The target is a nucleotidyltransferase domain-containing protein from Prosthecobacter sp.

Target sequence: MVAKQDIEEYCQRIAREFRPERIILFGSHAYGTPDENSDVDLMVVMPRQPGSRQEQDIQIRRRVQADFPVDLLVRDPLEVAQRLRENDTFMQVVTQHGRVMYENRHA

Starting nanobody, numbered sequentially along its chain: QVQLQESGGGLVQPGGSLRLSCAASGSTSGIEVMGWYRQVPGKERELVATIANNGTTYFADSARGRFTISRGNAKNTVYLQMNNLKPEDTAVYYCWSLSKRPKWRLTWGQGTQVTVSS

A model of the two together, with the target as the first chain:
């Protein structure tokens, strides 16, 4: 079972390297019943860079490696805001049930 | 695949109660959150309530204090208990589930009509 402290330390390493606006833990480790094989689901809210968001999550995983299974979703803050205005259910769940692991008050 | 079946809708007088049920079947092991939203024709749909696998719940302001959400013994059935119903609660109520298999997937039910009229 992945320890909460390990998840917290991983998020702090991402925050130091990439300076996102937020990191939100969601999925089974936040509001489910995780087992040894459950991914740690993280949403990293940060501005989109040239390329795809798939490239940003690859960069994060390579530069900040985890000792446990992690699934990273990188999302632009404007996209998050737009999805919430559209009543996107997935985004509502992440923001309502997720746990904020890091929040940068200065963008 | 996850399949959702709602039941329990109907006609009720103001102040009355209804209990909606939603049964999930199929590949249910990945479900993390279930919930309800409602839609009145011509208006935006509105989130009503959610329940996560760890038992935590969330309610829209319009439902807080009057509605409760709970999970059945098998964890794949959710109930929406609606008390002190008002005419403005009239809507089609949709069950939904959020699961990961292997990507996050949202599944919607077909809806059940709730009508509150004097």
């Amino acid at each position: 079972m992945v320890a909460k402290q390990d998840i917290e330390e991983y998020c702090q390493r991402i925050a130091r390297e990439f300076r996102p606006e937020r990191i939100i833990l969601f999925g089974s480790h936040a509001y489910g019943t995780p087992d040894e094989n459950s991914d740690v689901d993280l949403m990293v809210v940060m501005p989109r860079q040239p390329g795809s968001r798939q490239e940003q999550d690859i960069q994060i995983r390579r530069r900040v490696q985890a000792d446990f299974p992690v699934d990273l979703l990188v999302r632009d803050p404007l996209e998050v805001a737009q999805r919430l205005r559209e009543n996107d259910t997935f985004m509502q769940v992440v923001t309502q049930h997720g746990r904020v692991m890091y929040e940068n008050r200065h963008a | 695949q996850v399949q959702l079946q709602e039941s329990g809708g109907g006609l009720v007088q103001p102040g009355g109660s209804l209990r909606l049920s939603c049964a999930a079947s199929g590949s249910t092991s990945g479900i993390e959150v279930m919930g309800w939203y409602r839609q009145v024709p011509g208006k935006e749909r509105e989130l009503v309530a959610t329940i996560a696998n760890n038992g935590t719940t969330y309610f829209a302001d319009s439902a807080r204090g009057r509605f409760t959400i709970s999970r059945g013994n098998a964890k794949n059935t959710v109930y929406l208990q609606m008390n002190n119903l008002k005419p403005e609660d009239t809507a089609v109520y949709y069950c939904w589930s959020l699961s990961k298999r292997p990507k996050w997937r949202l599944t919607w039910g077909q809806g059940t009509q709730v009508t509150v009229s004097s």

All structures here are computer models, and the effects on binding are predicted from them rather than measured.

The first mutant combines Glu32Gln and Ala52Thr, and computed against the starting nanobody, it is positive for binding. In the binder's CDR1 loop, Glu32 lies against the target's Ser28 and Tyr31. The neutral Gln32 instead meets target Gly27 and Ser28 and hydrogen bonds to the Ser28 backbone, plausibly because an amide can donate a bond where a carboxylate cannot. In CDR2, Thr52 keeps alanine's contacts with target Tyr31 and His97. Either substitution could be responsible, and both are kept in the reference, the best design so far, from which the next mutant is made.

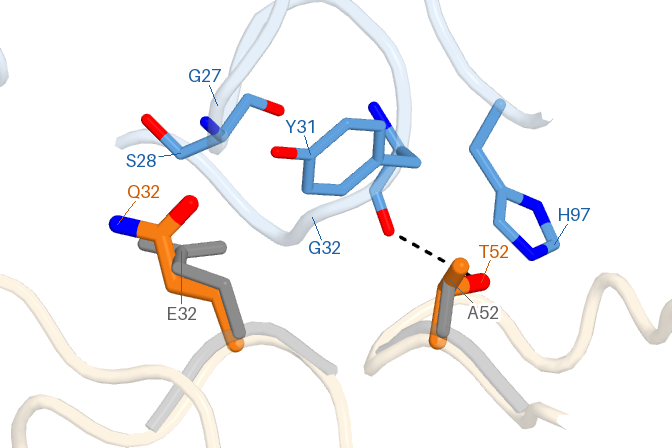
Glu32Gln and Ala52Thr near target Gly27, Ser28, Tyr31 and His97, with old side chains gray, new ones orange and target residues blue. These views use one predicted model apiece and draw its polar contacts as dashes; the description keeps to bonds found in a majority of the models.

The Asn53His, Thr56Ile and Tyr58Lys mutant is expected to bind about as well as the reference. Within CDR2, His53 trades a faint touch of target Tyr31 and Gly32 for a hydrogen bond to Thr33. Ile56, like threonine, only grazes target His97, while Lys58 reaches that histidine as well as target Gln96. The added contacts bring no net predicted gain, so the reference stays.

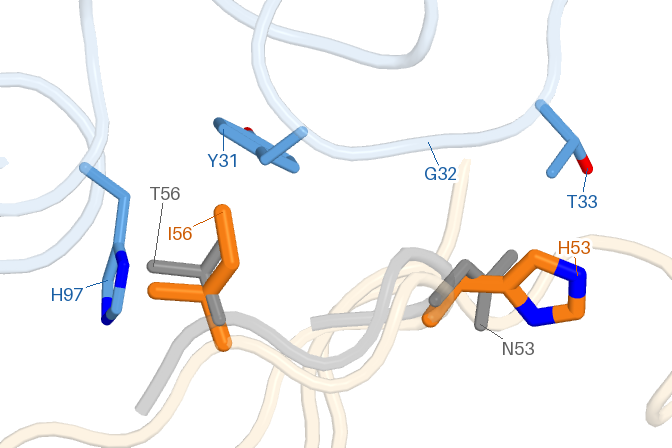
Asn53His and Thr56Ile beside target Tyr31, Gly32, Thr33 and His97.

Together, Asn54Tyr, Tyr58Arg, Leu98Ile and Leu106Gly appear to impair modelled binding. Tyr54 spreads along the target from Ala30 to Thr33 and bonds to the Gly32 backbone, but gives up Asn54's backbone hydrogen bond with target Tyr31. Arg58 bonds to the backbone of target Gln96. In CDR3, Ile98 loses target Val93 and Gly106 loses Thr89, which the binder's Trp108 now touches. Framework residue Tyr37 also loses its hydrogen bonds to target Asn87 and Thr89, so the losses may simply outweigh the gains.

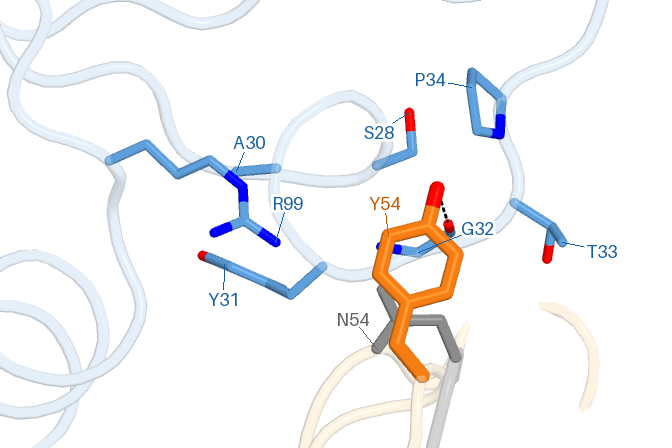
Asn54Tyr alongside target Ala30, Tyr31, Gly32 and Thr33.

Thr52Gln with Thr57Arg: predicted binding deteriorates versus the reference. Thr52 sits against both Tyr31 and His97 of the target, whereas Gln52 keeps only Tyr31, perhaps because a longer side chain fits poorly beside these rings. Arg57 finds no lasting partner where threonine brushed target His97. Nearby, the binder's Tyr58 shifts from target Gln96 to His97.

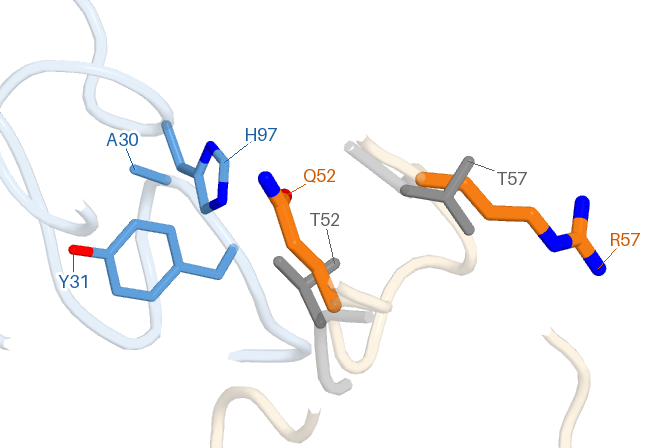
Thr52Gln and Thr57Arg with target Ala30, Tyr31 and His97.

If I had to sum up the prediction for Thr52Gln plus Leu98Ala, it'd be much worse. The model cannot place this nanobody reliably, so there are no new contacts to read. In the reference, Leu98 rests on the target's hydrophobic Phe90 and Val93, which alanine's methyl group would struggle to reach. The previous mutant also carries Gln52 and suffers less, which casts suspicion on Leu98Ala without isolating it.

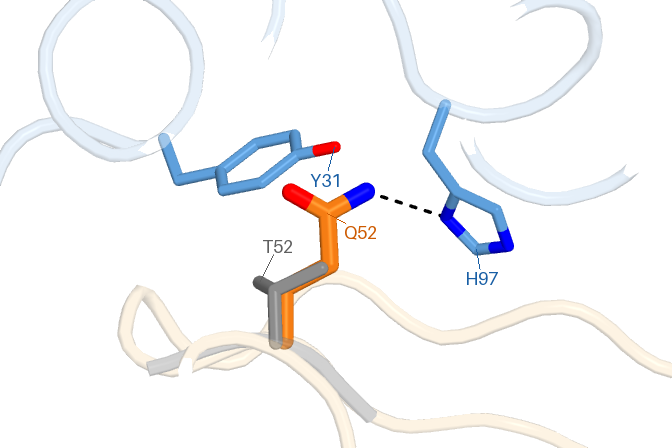
Thr52Gln next to target Tyr31 and His97.

Computed against the reference, Thr52Arg, Asn53Asp and Asn54Gly are strongly negative for binding. No dependable complex emerges. These substitutions rewrite the stretch of CDR2 that meets target Tyr31, putting a long, charged side chain at 52, an acid at 53 and a flexible glycine at 54. Crowding or a loosened loop could be to blame, though both are guesses.

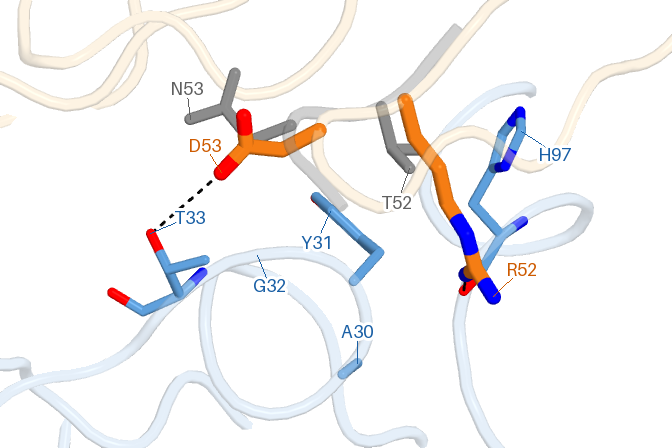
Thr52Arg and Asn53Asp near target Tyr31, Gly32, Thr33 and His97.

The Tyr58Phe and Leu98Phe mutant should, by prediction, bind less tightly than the reference. Phe58 still leans on target Gln96 without the hydroxyl. Phe98 keeps leucine's target partners, Phe90 and Val93, and adds Thr89, but over in CDR1, Gln32 loses its contact with target Gly27 and its hydrogen bond to Ser28. The rigid ring at 98 may nudge the binder out of position even while touching more of the target.

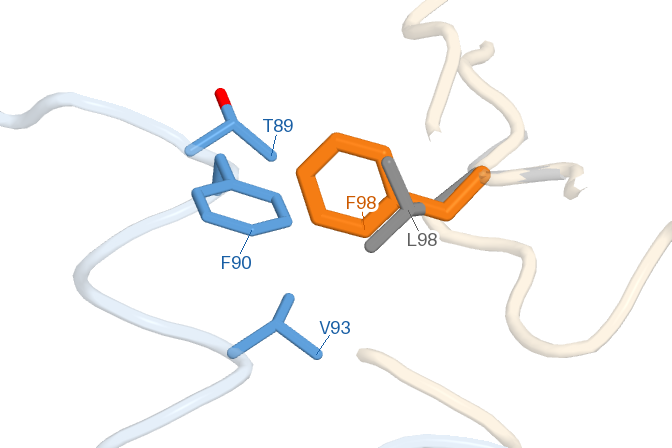
Leu98Phe against target Thr89, Phe90 and Val93.

Gly30Ser, Thr56Asp, Arg105Leu and Leu106Val appear to improve predicted binding. The contacts do not explain why. Binder positions 30 and 105 have no stable target partner before or after, Asp56 only skims target Tyr31 and His97, and Val106 touches target Thr89 just as leucine does. Meanwhile, the binder's Gln32 exchanges target Ser28 for Tyr31, so its earlier hydrogen bond seems dispensable. All four substitutions pass into the new reference.

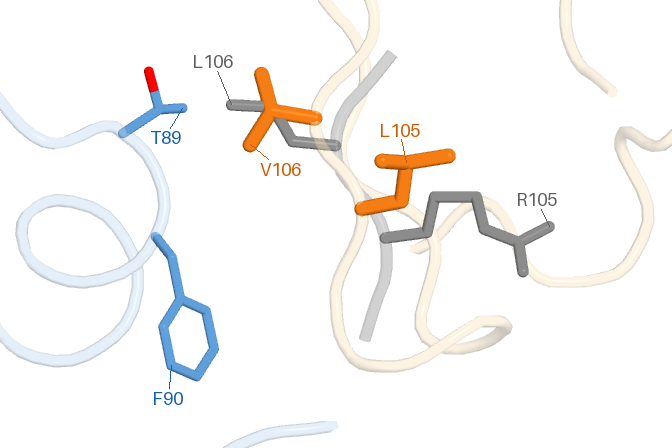
Leu106Val and Arg105Leu with target Thr89 and Phe90.

Gln32His with Lys100Ser: computed binding falls below that of the new reference. His32 retains target Gly27 and Tyr31 and adds Ser28. In CDR3, Lys100 forms salt bridges with the target's Asp39 and Asp41, while Ser100 makes no lasting contact. However, the binder's Lys103 steps in, pairing with those aspartates and with target Asp71. Since the acidic patch still has a partner, lost charge pairing is a doubtful explanation, and the histidine may contribute.

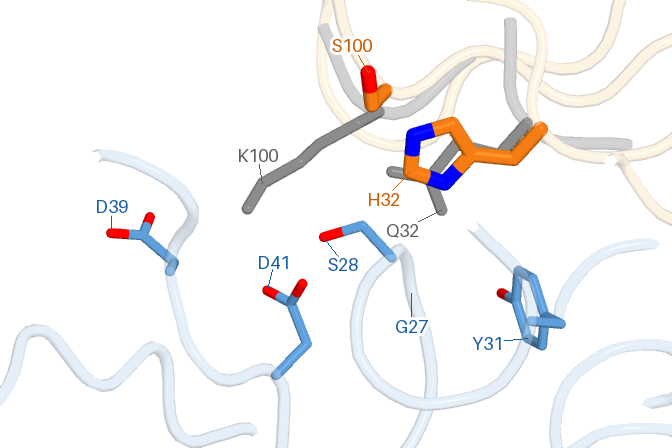
Gln32His and Lys100Ser among target Gly27, Ser28, Tyr31, Asp39 and Asp41.

In a word, the forecast for Gln32Trp, Asn53Ser, Asn54Leu and Lys100Leu is worse. The large Trp32 reaches target Phe26, Gly27, Val93 and His97 and makes hydrogen bonds to the target backbone, while Ser53 stays peripheral. But Leu54 loses the backbone bond with target Tyr31, and Leu100 moves to target Gly27 and Ser28, with no lysine replacing its salt bridges. Binder Tyr37 also loses its bonds to target Asn87 and Thr89. Extra hydrophobic contact seems a poor exchange for these polar pairings.

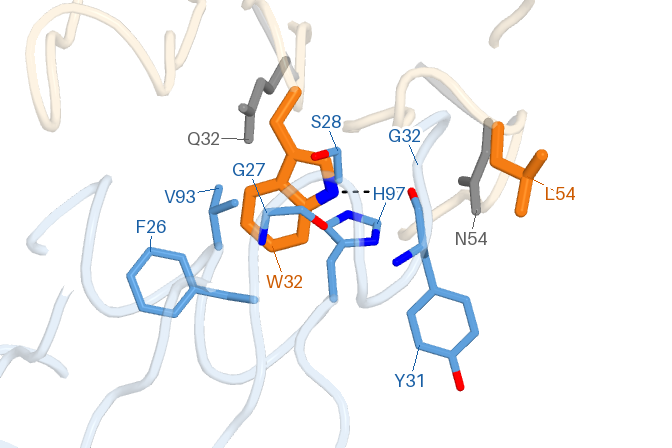
Gln32Trp and Asn54Leu with target Phe26, Gly27, Tyr31, Gly32, Val93 and His97.

Asn53Phe and Val106Tyr, computed against the reference, come out heavily negative for binding. The model settles on no trustworthy arrangement. In the reference, Asn53 lies at the fringe of target Tyr31 and Gly32, and Val106 sits against target Thr89. An aromatic ring may be too bulky at either site, but this pair cannot tell us which.

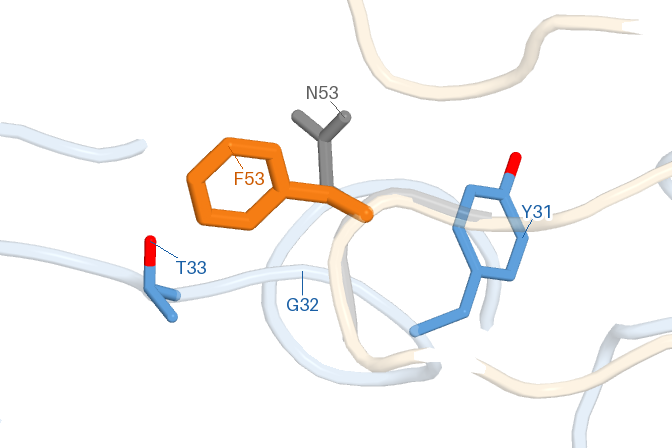
Asn53Phe beside target Tyr31, Gly32 and Thr33.

A mutant carrying Thr50Val, Thr52Glu, Tyr58His and Lys100Glu is expected to bind far less tightly than the reference. Its placement is uncertain, leaving only the old contacts to reason from. Val50 lacks the hydroxyl with which threonine can bond to target His97, Glu52 brings length and charge next to target Tyr31, and His58 alters the ring lying on target Gln96. Glu100 puts a negative charge where lysine pairs with target Asp39 and Asp41, making repulsion plausible.

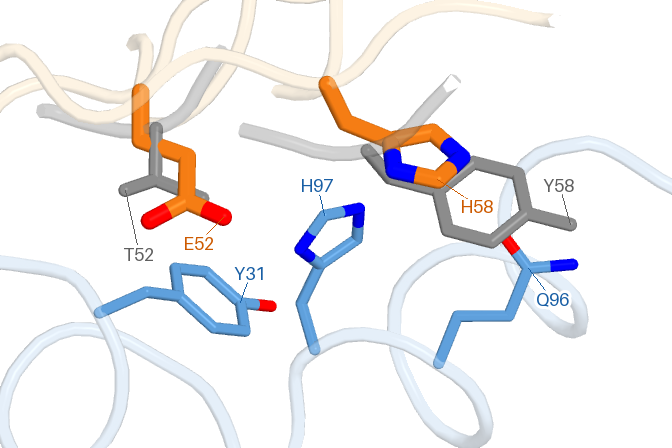
Thr52Glu and Tyr58His near target Tyr31, Gln96 and His97.

Thr50Ser, Tyr58Val and Lys100Gly appear to strengthen binding in the model. Ser50 preserves the hydroxyl and the hydrogen bond to target His97, and now nestles against that residue too. The compact Val58 touches both Gln96 and His97 of the target, and binder Asn53 gains a backbone hydrogen bond with target Tyr31. Gly100 drops out of the interface, but Lys103 takes over the salt bridges to target Asp39 and Asp41, suggesting that the charge can come from either position. The three substitutions share the credit and join the reference.

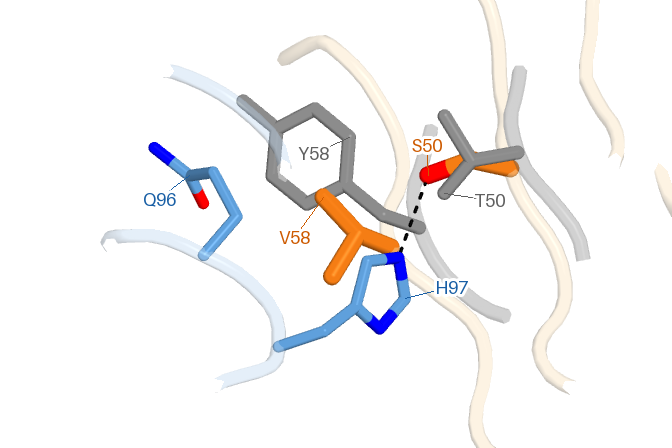
Tyr58Val and Thr50Ser against target Gln96 and His97.

Asn54Gln, Asp56Ser and Val58Ile: predicted binding weakens versus this reference. Ser56 remains marginal to target His97, and Ile58 keeps valine's partners. The clearest difference is at 54, where glutamine still touches target Tyr31 but replaces the backbone pairing with a bond to the backbone of target Gly32. One extra methylene may be enough to shift how the loop lies.

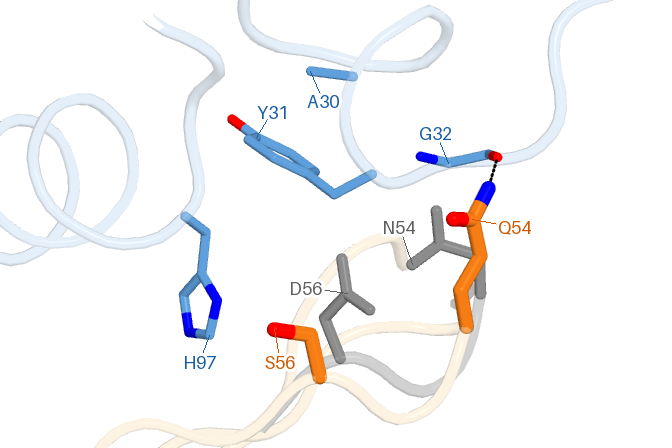
Asn54Gln and Asp56Ser with target Ala30, Tyr31, Gly32 and His97.

My short summary of the prediction for Thr52Tyr with Lys103Tyr would be far worse. The model offers no convincing complex, but the reference suggests two causes. Tyr52 must fit a large ring where threonine tucks against target Tyr31 and His97. Tyr103 removes the charge that pairs with target Asp39, Asp41 and Asp71, and the binder no longer has Lys100 to cover for it.

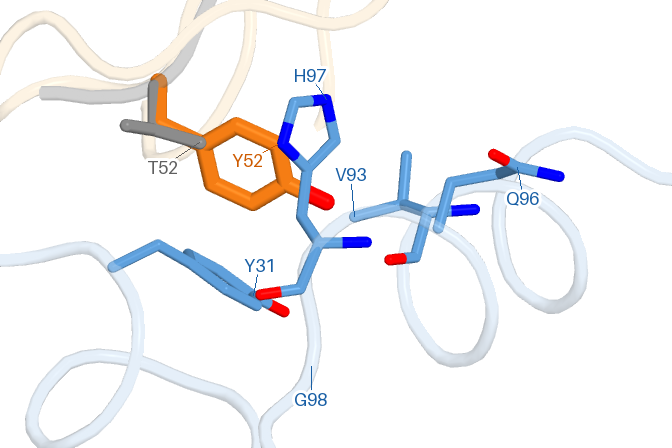
Thr52Tyr laid onto the reference's pose, near target Tyr31, Val93, Gln96 and His97.

Computed against the reference, Thr52Pro with Asn54Ser is negative for binding. Pro52 still touches target Tyr31 and His97, and Ser54 keeps the backbone pairing with Tyr31 while adding a further hydrogen bond to it. The backbone of binder Asp56 even gains a bond to target His97. These contacts do not account for the decline, though proline could strain the loop.

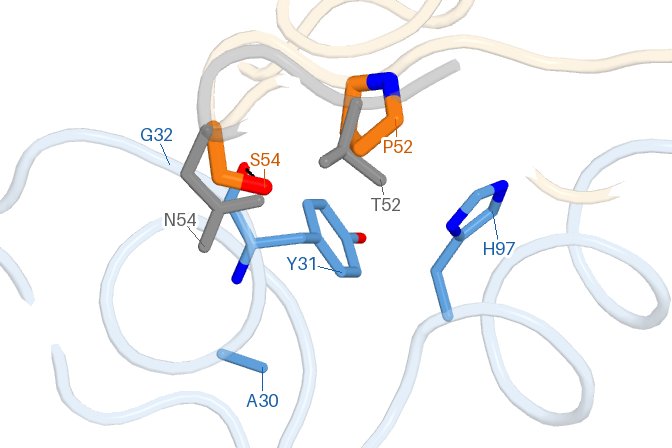
Asn54Ser and Thr52Pro beside target Ala30, Tyr31, Gly32 and His97.

The Leu98Ala and Trp104Phe mutant is predicted to bind much less tightly than the reference. Ala98 loses hold of target Phe90 and Val93. Further along CDR3, Trp104 spans target Phe26, Gly27, Asp41 and Phe90, whereas Phe104 moves over to Thr89, Phe90 and Val93, as if filling the space leucine leaves. Binder Val33 also loses target Val93, and Lys103 loses its bridge to target Asp39. Shrinking both side chains probably hollows out the hydrophobic center of the interface.

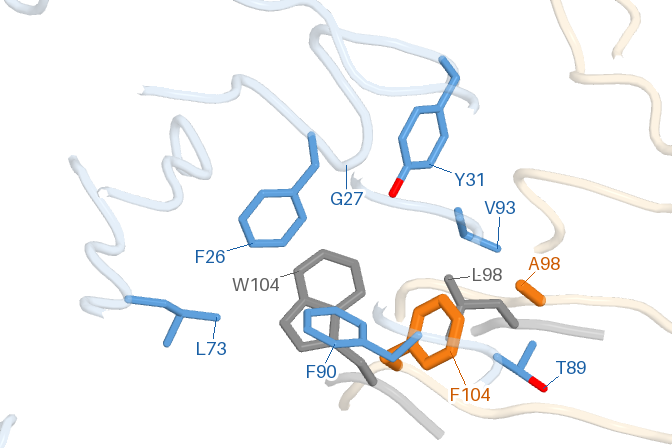
Trp104Phe and Leu98Ala among target Phe26, Gly27, Thr89, Phe90 and Val93.

Asn53Asp, Thr57Pro, Leu98Val and Val106Thr appear to impair predicted binding severely. Asp53 loses the backbone hydrogen bond with target Tyr31, and Pro57 stays at the edge of target His97. The shorter Val98 keeps target Val93 but no longer reaches Phe90. Thr106 adds a hydrogen bond to target Thr89, which apparently cannot offset the other changes.

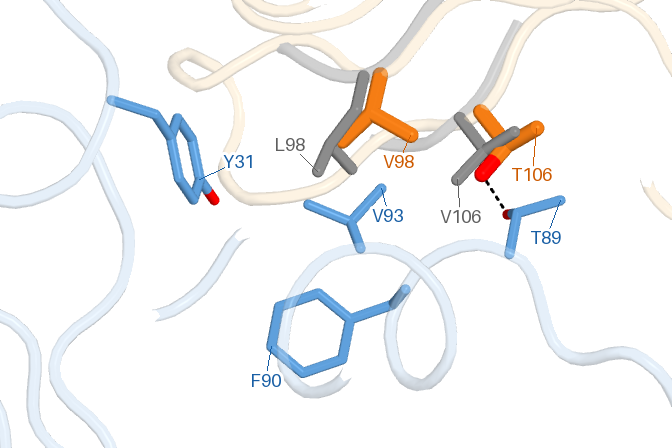
Leu98Val and Val106Thr with target Tyr31, Thr89, Phe90 and Val93.

The best design overall is therefore the reference carrying Gly30Ser, Glu32Gln, Thr50Ser, Ala52Thr, Thr56Asp, Tyr58Val, Lys100Gly, Arg105Leu and Leu106Val. Its interface is modelled with confidence, and it is predicted to bind far better than the starting nanobody.

Final sequence: QVQLQESGGGLVQPGGSLRLSCAASGSTSSIQVMGWYRQVPGKERELVASITNNGDTVFADSARGRFTISRGNAKNTVYLQMNNLKPEDTAVYYCWSLSGRPKWLVTWGQGTQVTVSS

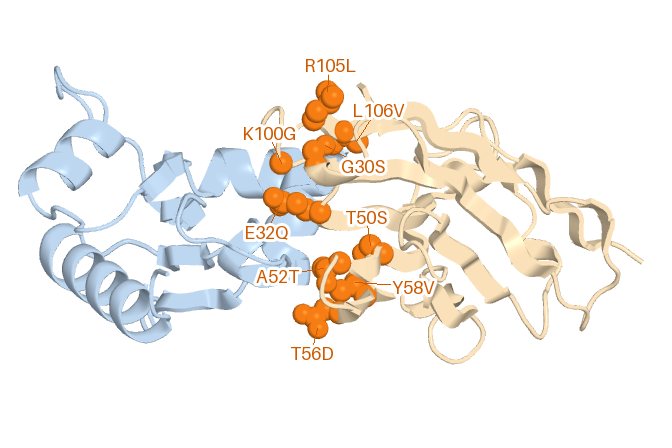
The final complex, with the target pale blue, the binder pale orange and side chains that differ from the start as orange spheres.

What does this target want from a binder? Every mutant changes several residues, so lessons about single positions are inferences. Around target Phe90 and Val93, the predictions favor a well-fitted hydrophobic group made of binder Val33, Trp96, Leu98 and Trp104, with Val106 and Tyr37 against neighboring target Thr89. Every mutant that replaces Leu98 fares worse, whether the new residue is smaller, larger or differently branched. At target Asp39, Asp41 and Asp71, they favor a CDR3 lysine, supplied in the best design by position 103.

Around target Tyr31, Gln96 and His97, the predictions favor a compact CDR2, with a small hydroxyl side chain at 50, threonine at 52, valine at 58, and asparagines at 53 and 54 whose backbones pair with target Tyr31. The neutral Gln32 of CDR1 meets the same tyrosine. They argue against long side chains or proline at binder position 52, replacing Asn54, shrinking Leu98 and Trp104 together, and leaving the target's acidic patch without a positive partner.